Engineer: The target is a WYL domain-containing protein from Phenylobacterium.

Target sequence: MDIERLSPLSRDLLRQALPDGRLVNVLYRGGSRVETGFERERRCFALGERGWLSFAGWEGAPADGEECLSKWELTRAAQVLLAEGLAQA

Starting nanobody, numbered sequentially along the chain: QVQLQESGGGSVQPGGSLTLSCAASGYTDSIKIMGWFRQAPGKENEGVAAIGIRSGSTTYADSVKGRFTISRDNAKDTVYLRMNSLKPEDTAIYYCASFDYDSYTDSAGMYWGQGTQVTVSS

Here is the predicted structure of the unmutated complex.
Amino acid sequence: MDIERLSPLSRDLLRQALPDGRLVNVLYRGGSRVETGFERERRCFALGERGWLSFAGWEGAPADGEECLSKWELTRAAQVLLAEGLAQA
Amino acid sequence: QVQLQESGGGSVQPGGSLTLSCAASGYTDSIKIMGWFRQAPGKENEGVAAIGIRSGSTTYADSVKGRFTISRDNAKDTVYLRMNSLKPEDTAIYYCASFDYDSYTDSAGMYWGQGTQVTVSS
């Protein structure tokens, strides 16, 4: 894991997670796709493959009137690396 | 397109075990995450467990940690949910779900199965 190899958008997304270690993406609302939520979801997935985030599950259903949310958490390794990066800045 | 088919539901007594299966078919090459959510009577849907298809990383809801195990068989495009120490509050319809992403077309989607009933009662 190397913070210097992350894009600015990926680093910003990880910083959004820092306050409580969590990110939430709204994937569906009222049965319709939320395109900004899917854009964030694909980035969270890519960060998950690289060890920065863990997928923490879904809430709701995509089809039926409610919100469908995906949840992501910072890994322990990511929390340590981000804390070190912030301390050195 | 992806189709997901759940199986393995049924009735068990408290403390019992069940294993659910979810077989994926169709355009499965783009599947990145598979997992389970459930809907109990009168309640909202709850995410249960998920597994990254490439990484093998797993996640669980707090309510099922230590009791449920998600696993996969990549040769069969199938994921499993082994449920142990079942409680009456685990009674729900269990749905398999996938997150799909095709980097060539930059297209993301999510699919759900039809569900399988799990009932935990004496």

Analyst: All structures and outcomes here are computed predictions, and none is measured in an assay.

Engineer: Assume A97L is introduced in the binder's CDR3. Is binding predicted to drop?

Analyst: No, it's predicted to rise. Alanine touches only the target's W58, while leucine also reaches P62. The binder's A50 gains contact with W58 too, although its G47 loses a backbone hydrogen bond to that residue. The larger hydrophobic side chain probably fills the space beside the tryptophan better. This mutant becomes the reference, the design to beat.

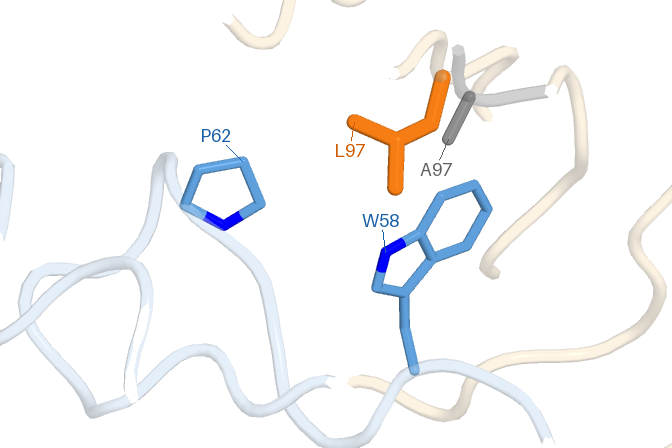
A97L beside target W58 and P62, with the old side chain gray, the new one orange and target residues blue. In every panel, a dashed line is a polar contact in that particular model; the text follows the consensus of the predictions, so the two can differ.

Engineer: What would you expect from R54K in CDR2?

Analyst: Expect roughly unchanged binding. Arginine forms a salt bridge with the target's E49, whereas lysine keeps the charge but only grazes it. That bridge seems to contribute little, and the reference keeps arginine.

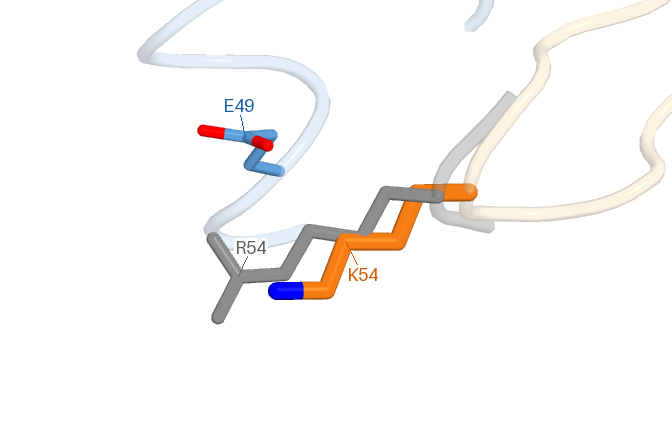
R54K with target E49.

Engineer: Are D29G in CDR1, G52F in CDR2 and L97A together predicted to strengthen or weaken binding?

Analyst: Predicted to weaken it. Position 29 stays off the target. Unlike glycine, the new F52 lies against the target's F45, G48, E49, F55 and W72, but the return to alanine at 97 gives up P62. The binder's E44 also ends up near the like-charged target E59. Undoing the earlier gain may explain the drop, so this says little about phenylalanine itself.

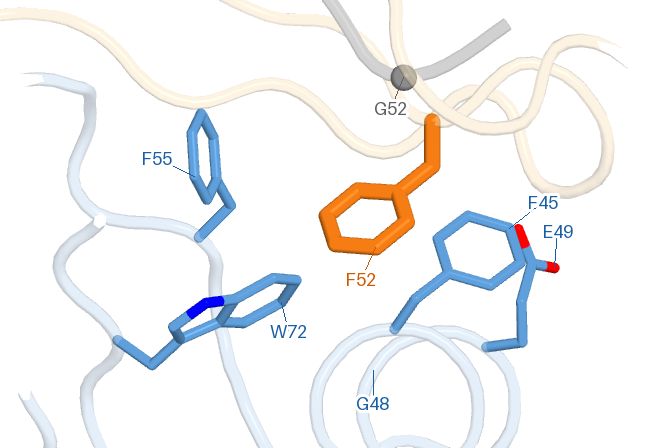
G52F among target F45, G48, E49, F55 and W72.

Engineer: Would I regret ordering R54K, T59F and L97W together?

Analyst: Probably; predicted binding gets far worse, and no reliable bound arrangement emerges. R54K is tolerated alone, so suspicion falls on the aromatics. In the reference, T59 in CDR2 rests on the target's A56, and L97 fits against W58 and P62. Either large ring could crowd its site.

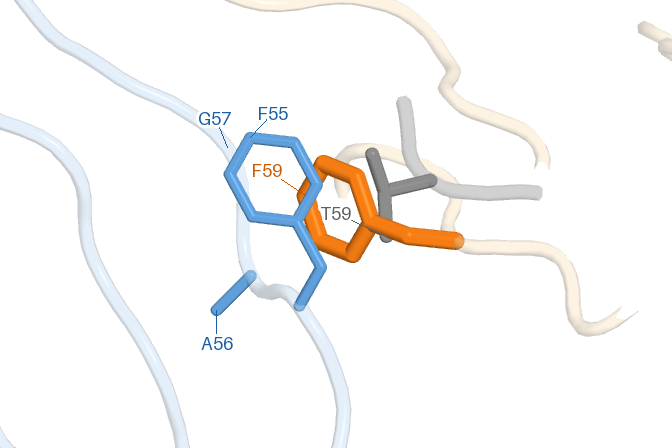
T59F near target F55, A56 and G57.

Engineer: Assume M110F goes into CDR3. Is binding predicted to drop?

Analyst: Yes, predicted to drop sharply, leaving the complex uncertain. Methionine nestles among the target's L27, Y28, F38, W58 and C68. Phenylalanine is hydrophobic too, so the likely problem is shape: a flexible chain can follow a pocket that a rigid ring cannot.

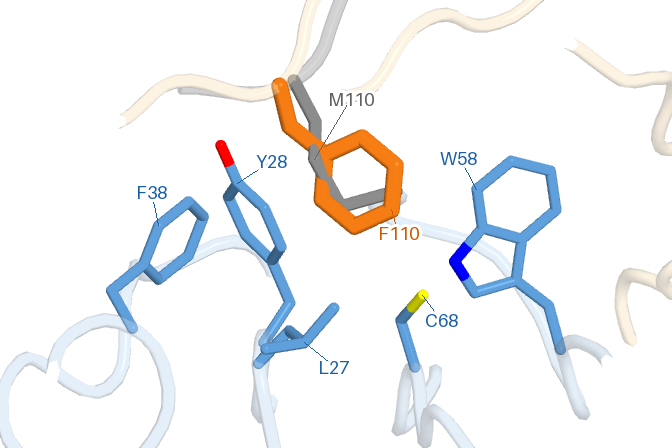
M110F with target L27, Y28, F38, W58 and C68.

Engineer: What would you expect from T59M with Y101F and M110E in CDR3?

Analyst: Expect much weaker binding, again without a dependable placement. The reference's T59 touches the target's A56, and its Y101 leans on R42. Putting a charged glutamate into M110's hydrophobic pocket is the most plausible cause, though the three swaps aren't separated.

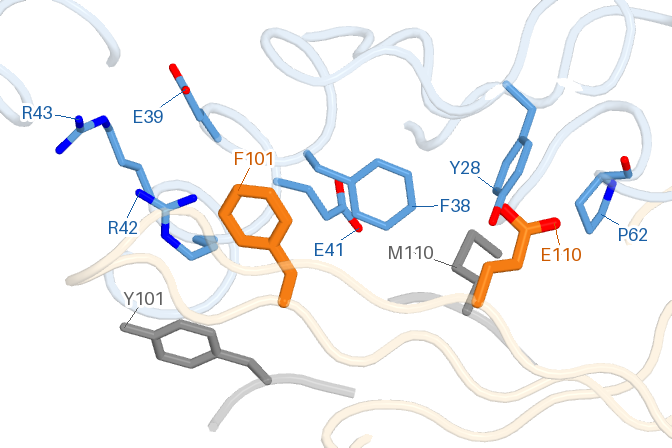
M110E and Y101F laid onto the earlier design's pose, near target residues including Y28, F38, E41 and R42.

Engineer: Is F99Y in CDR3 predicted to strengthen or weaken binding?

Analyst: Predicted to weaken it. Phenylalanine sits against the target's helix at F38, E41 and F45. Tyrosine leaves F38 and adds L27, F55, W58 and S70, while the binder's I33 loses W58 and W72, and its M110 loses W58. The added hydroxyl may be awkward in this largely hydrophobic space, unsettling the neighbors.

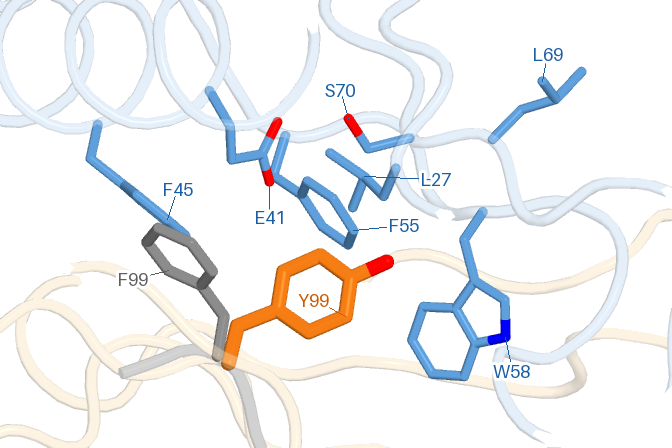
F99Y with target residues including L27, E41, F45, F55 and W58.

Engineer: Is G52M something I'd regret ordering?

Analyst: No, it greatly improves predicted binding. Glycine has no lasting contact, while methionine settles on the target's F55. The binder's framework F37 and W112 also pick up the target's P62 and Y28 respectively, although its A108 loses F38. Covering an aromatic surface with an adaptable hydrophobic chain plausibly helps. This is the new reference.

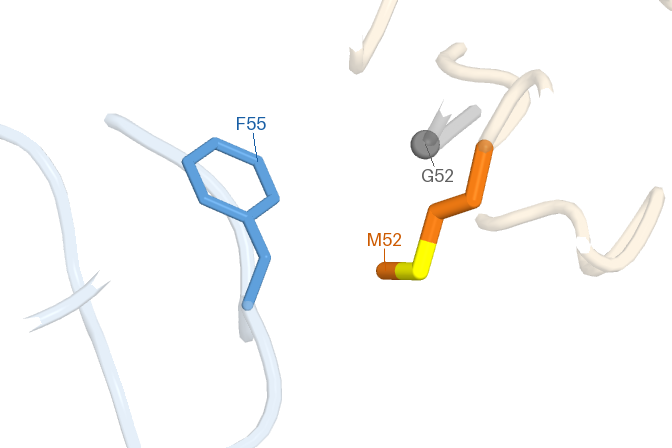
G52M beside target F55.

Engineer: Assume G35R in CDR1 comes with D100Y and Y101G in CDR3. Is binding predicted to drop?

Analyst: Yes, predicted to drop steeply, with no trustworthy complex. In the reference, G35 just brushes the target's W58, D100 brushes F45, and Y101 rests on R42, F45 and A46. Arginine may be too large and too charged for the spot beside W58, and glycine at 101 removes a ring from the helix. No single swap can be blamed.

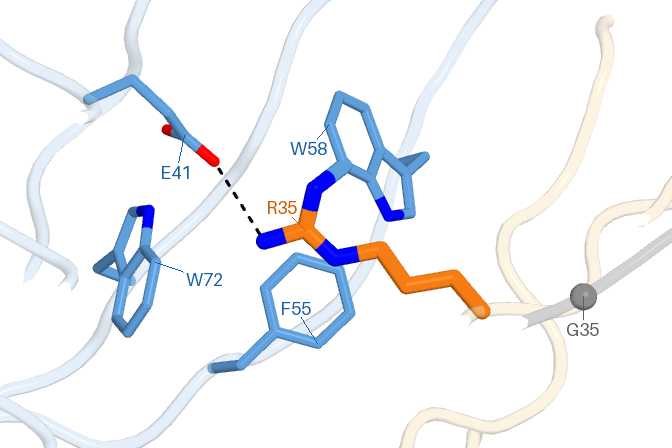
G35R near target E41, F55, W58 and W72.

Engineer: What would you expect from F99W, Y104A and A108D, all in CDR3?

Analyst: Expect stronger binding, probably. In the current reference, F99 lies toward the target's L27, F55 and W58, whereas tryptophan spans the helix at F38, E41, R42 and F45. A108 touches the target's E41 and R42. Aspartate there forms salt bridges with R33 and R42, hydrogen-bonds to R33 through the backbone and contacts F38. Position 104 has no stable contact either way.

A broad ring on the helix and an acid between two arginines both make chemical sense, but the credit belongs to the set. Despite a few lost framework contacts, all three swaps enter the reference.

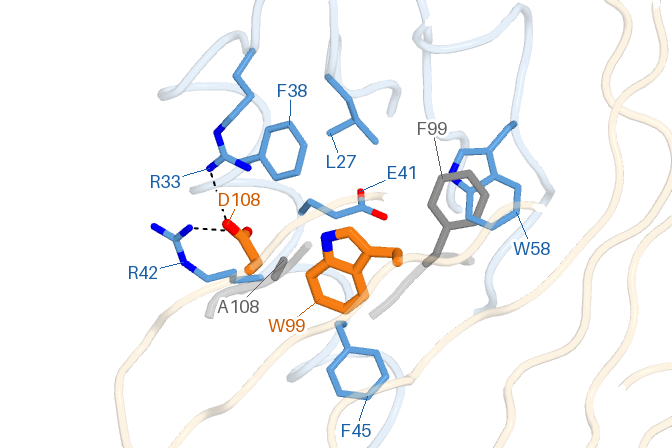
F99W and A108D with target residues including R33, F38, E41, R42 and F45.

Engineer: Is the mutant with G35A, T59I and Y101W predicted to strengthen or weaken binding?

Analyst: Predicted to weaken it greatly. Alanine presses on the target's W58, which glycine only skims. Isoleucine adds F55 to threonine's contact with A56, and tryptophan keeps tyrosine's partners, R42 and F45. Meanwhile the binder's I33 trades W72 for F45, and its A50 loses W58. Extra bulk may disturb the fit, but these contacts don't explain so large a drop.

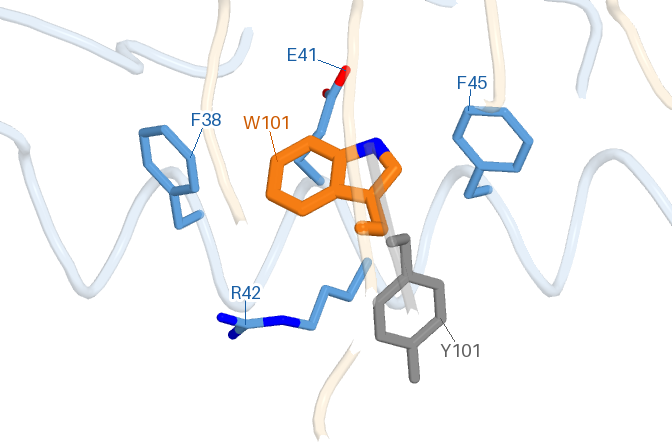
Y101W with target F38, E41, R42 and F45.

Engineer: Would I regret ordering S55G in the binder's CDR2?

Analyst: Not really; predicted binding is about the same. Neither serine nor glycine holds a contact with the target. The binder's M52 loses touch with the target's W72 at no evident cost. The reference stands.

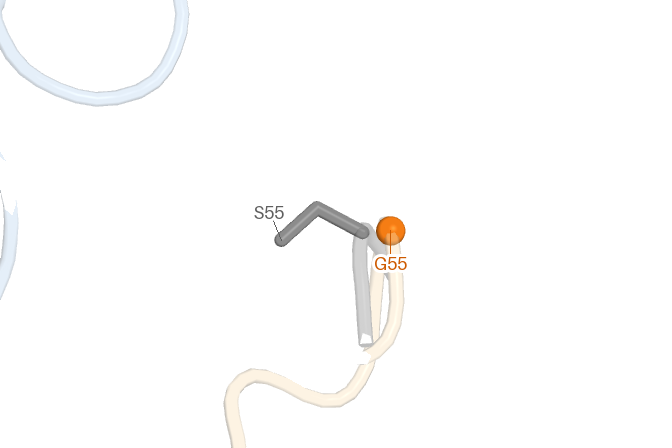
S55G, with no target residue close enough to draw.

Engineer: Assume T105S is made in CDR3. Is binding predicted to drop?

Analyst: Yes, predicted to drop a long way, although neither residue engages the target. The binder's W99 moves from the target's F38 and E41 toward F55 and W58, its I33 loses W58, and its Y101 gains a hydrogen bond to E41. An effect on loop shape is conceivable, but nothing at 105 itself accounts for it.

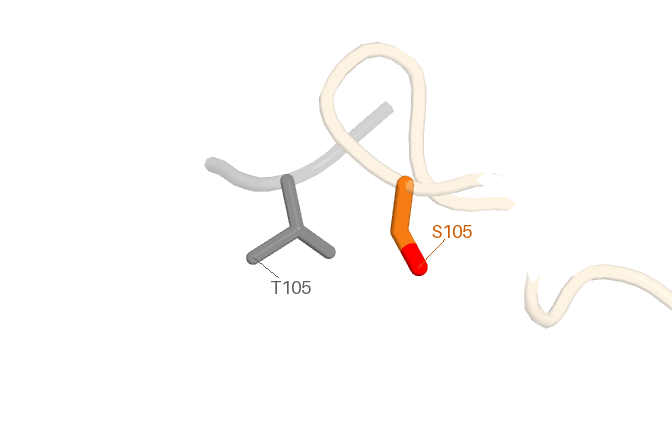
T105S, with no target residue within drawing range.

Engineer: What would you expect from T105S combined with D29S and with S103E in CDR3?

Analyst: Expect roughly unchanged binding. Positions 29 and 105 stay clear of the target, and glutamate at 103 only grazes its F45. The binder's N45 loses packing against the target's E66. Since T105S is tolerated here, either the other swaps compensate or its solo penalty is unreliable. None is carried forward.

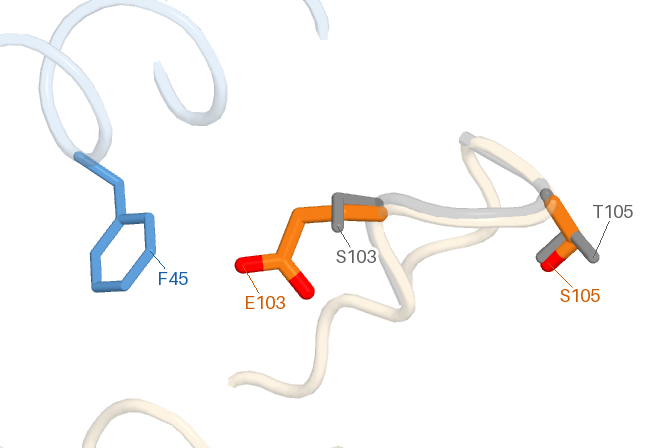
S103E and T105S with target F45.

Engineer: Is S103E alone predicted to strengthen or weaken binding?

Analyst: Neither; predicted binding stays about level. Serine makes no regular contact, and glutamate reaches just the edge of the target's F45, forming no salt bridge. An added charge probably needs a partner to be useful.

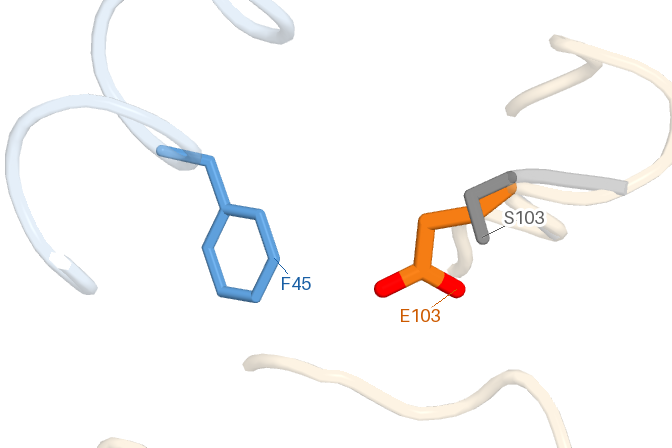
S103E near target F45.

Engineer: Is D29S alone something I'd regret ordering?

Analyst: Not really; predicted binding is essentially unchanged. Both aspartate and serine stay away from the target, and the other contacts hold, so this CDR1 charge appears dispensable.

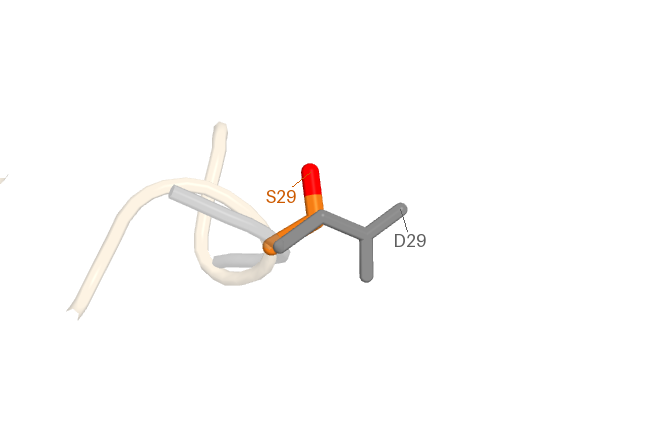
D29S, with no target residue near enough to show.

Engineer: Assume D29S, S55G and S103E are combined. Is binding predicted to drop?

Analyst: No, predicted to stay level. The binder's positions 29 and 55 remain out of contact, its E103 skims the target's F45, and its M52 slips off W72. Three individually neutral swaps add up to no gain, so the reference stays.

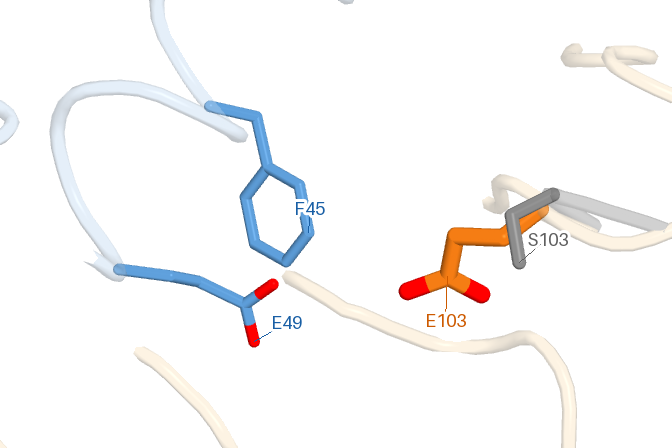
S103E with target F45 and E49.

Engineer: What would you expect from T59M, W99Y and Y101F?

Analyst: Expect much weaker binding. Methionine extends from the target's A56 to F55 and G57, and phenylalanine at 101 adds F38 and E41 to R42 and F45. Tyrosine at 99 touches L27 and hydrogen-bonds to E41, but gives up tryptophan's contacts with F38, R42 and F45. The binder's I33 loses W58 and W72, just as with F99Y. That makes tyrosine a suspect, though the other swaps may contribute.

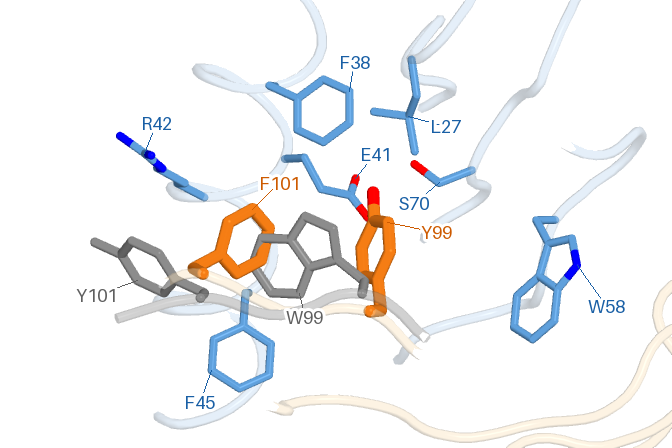
W99Y and Y101F with target residues including L27, F38, E41, R42 and F45.

Engineer: Which design comes out best overall?

Analyst: The one carrying G52M, A97L, F99W, Y104A and A108D. Its predicted binding is far better than the starting nanobody's, and its interface is modelled with confidence.

Final sequence: QVQLQESGGGSVQPGGSLTLSCAASGYTDSIKIMGWFRQAPGKENEGVAAIMIRSGSTTYADSVKGRFTISRDNAKDTVYLRMNSLKPEDTAIYYCLSWDYDSATDSDGMYWGQGTQVTVSS

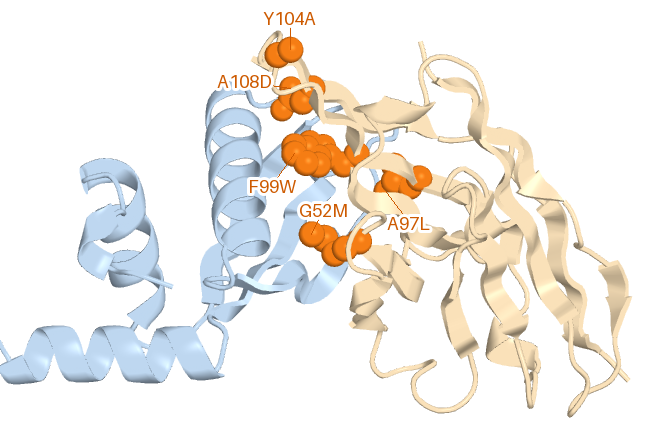
The whole final complex, with the target pale blue, the binder pale orange and side chains that differ from the start as orange spheres.

Engineer: What does this target want from a binder?

Analyst: The predictions favor well-fitted hydrophobic side chains over its aromatic surface. That means leucine at binder position 97 against the target's W58 and P62, methionine at 52 on F55, and methionine at 110 in the pocket of L27, Y28, F38, W58 and C68. The binder's I33 supports these by contacting F55, W58 and W72.

Along the target's helix from F38 to F45, they favor the binder's W99 and Y101, with its D106 pairing with the target's R42 and its D108 with both R33 and R42. The support for W99 and D108 comes from a combined mutant.

They argue against tyrosine at binder position 99, phenylalanine at 110 and probably a charge there. Enlarging 35 or 59, replacing Y101 and putting tryptophan at 97 all fare badly, though only in combinations, and T105S remains uncertain. The swaps at 29, 54, 55 and 103 offer little. Above all, the predictions favor fit over bulk, since several mutants add contacts and are still predicted to bind more weakly.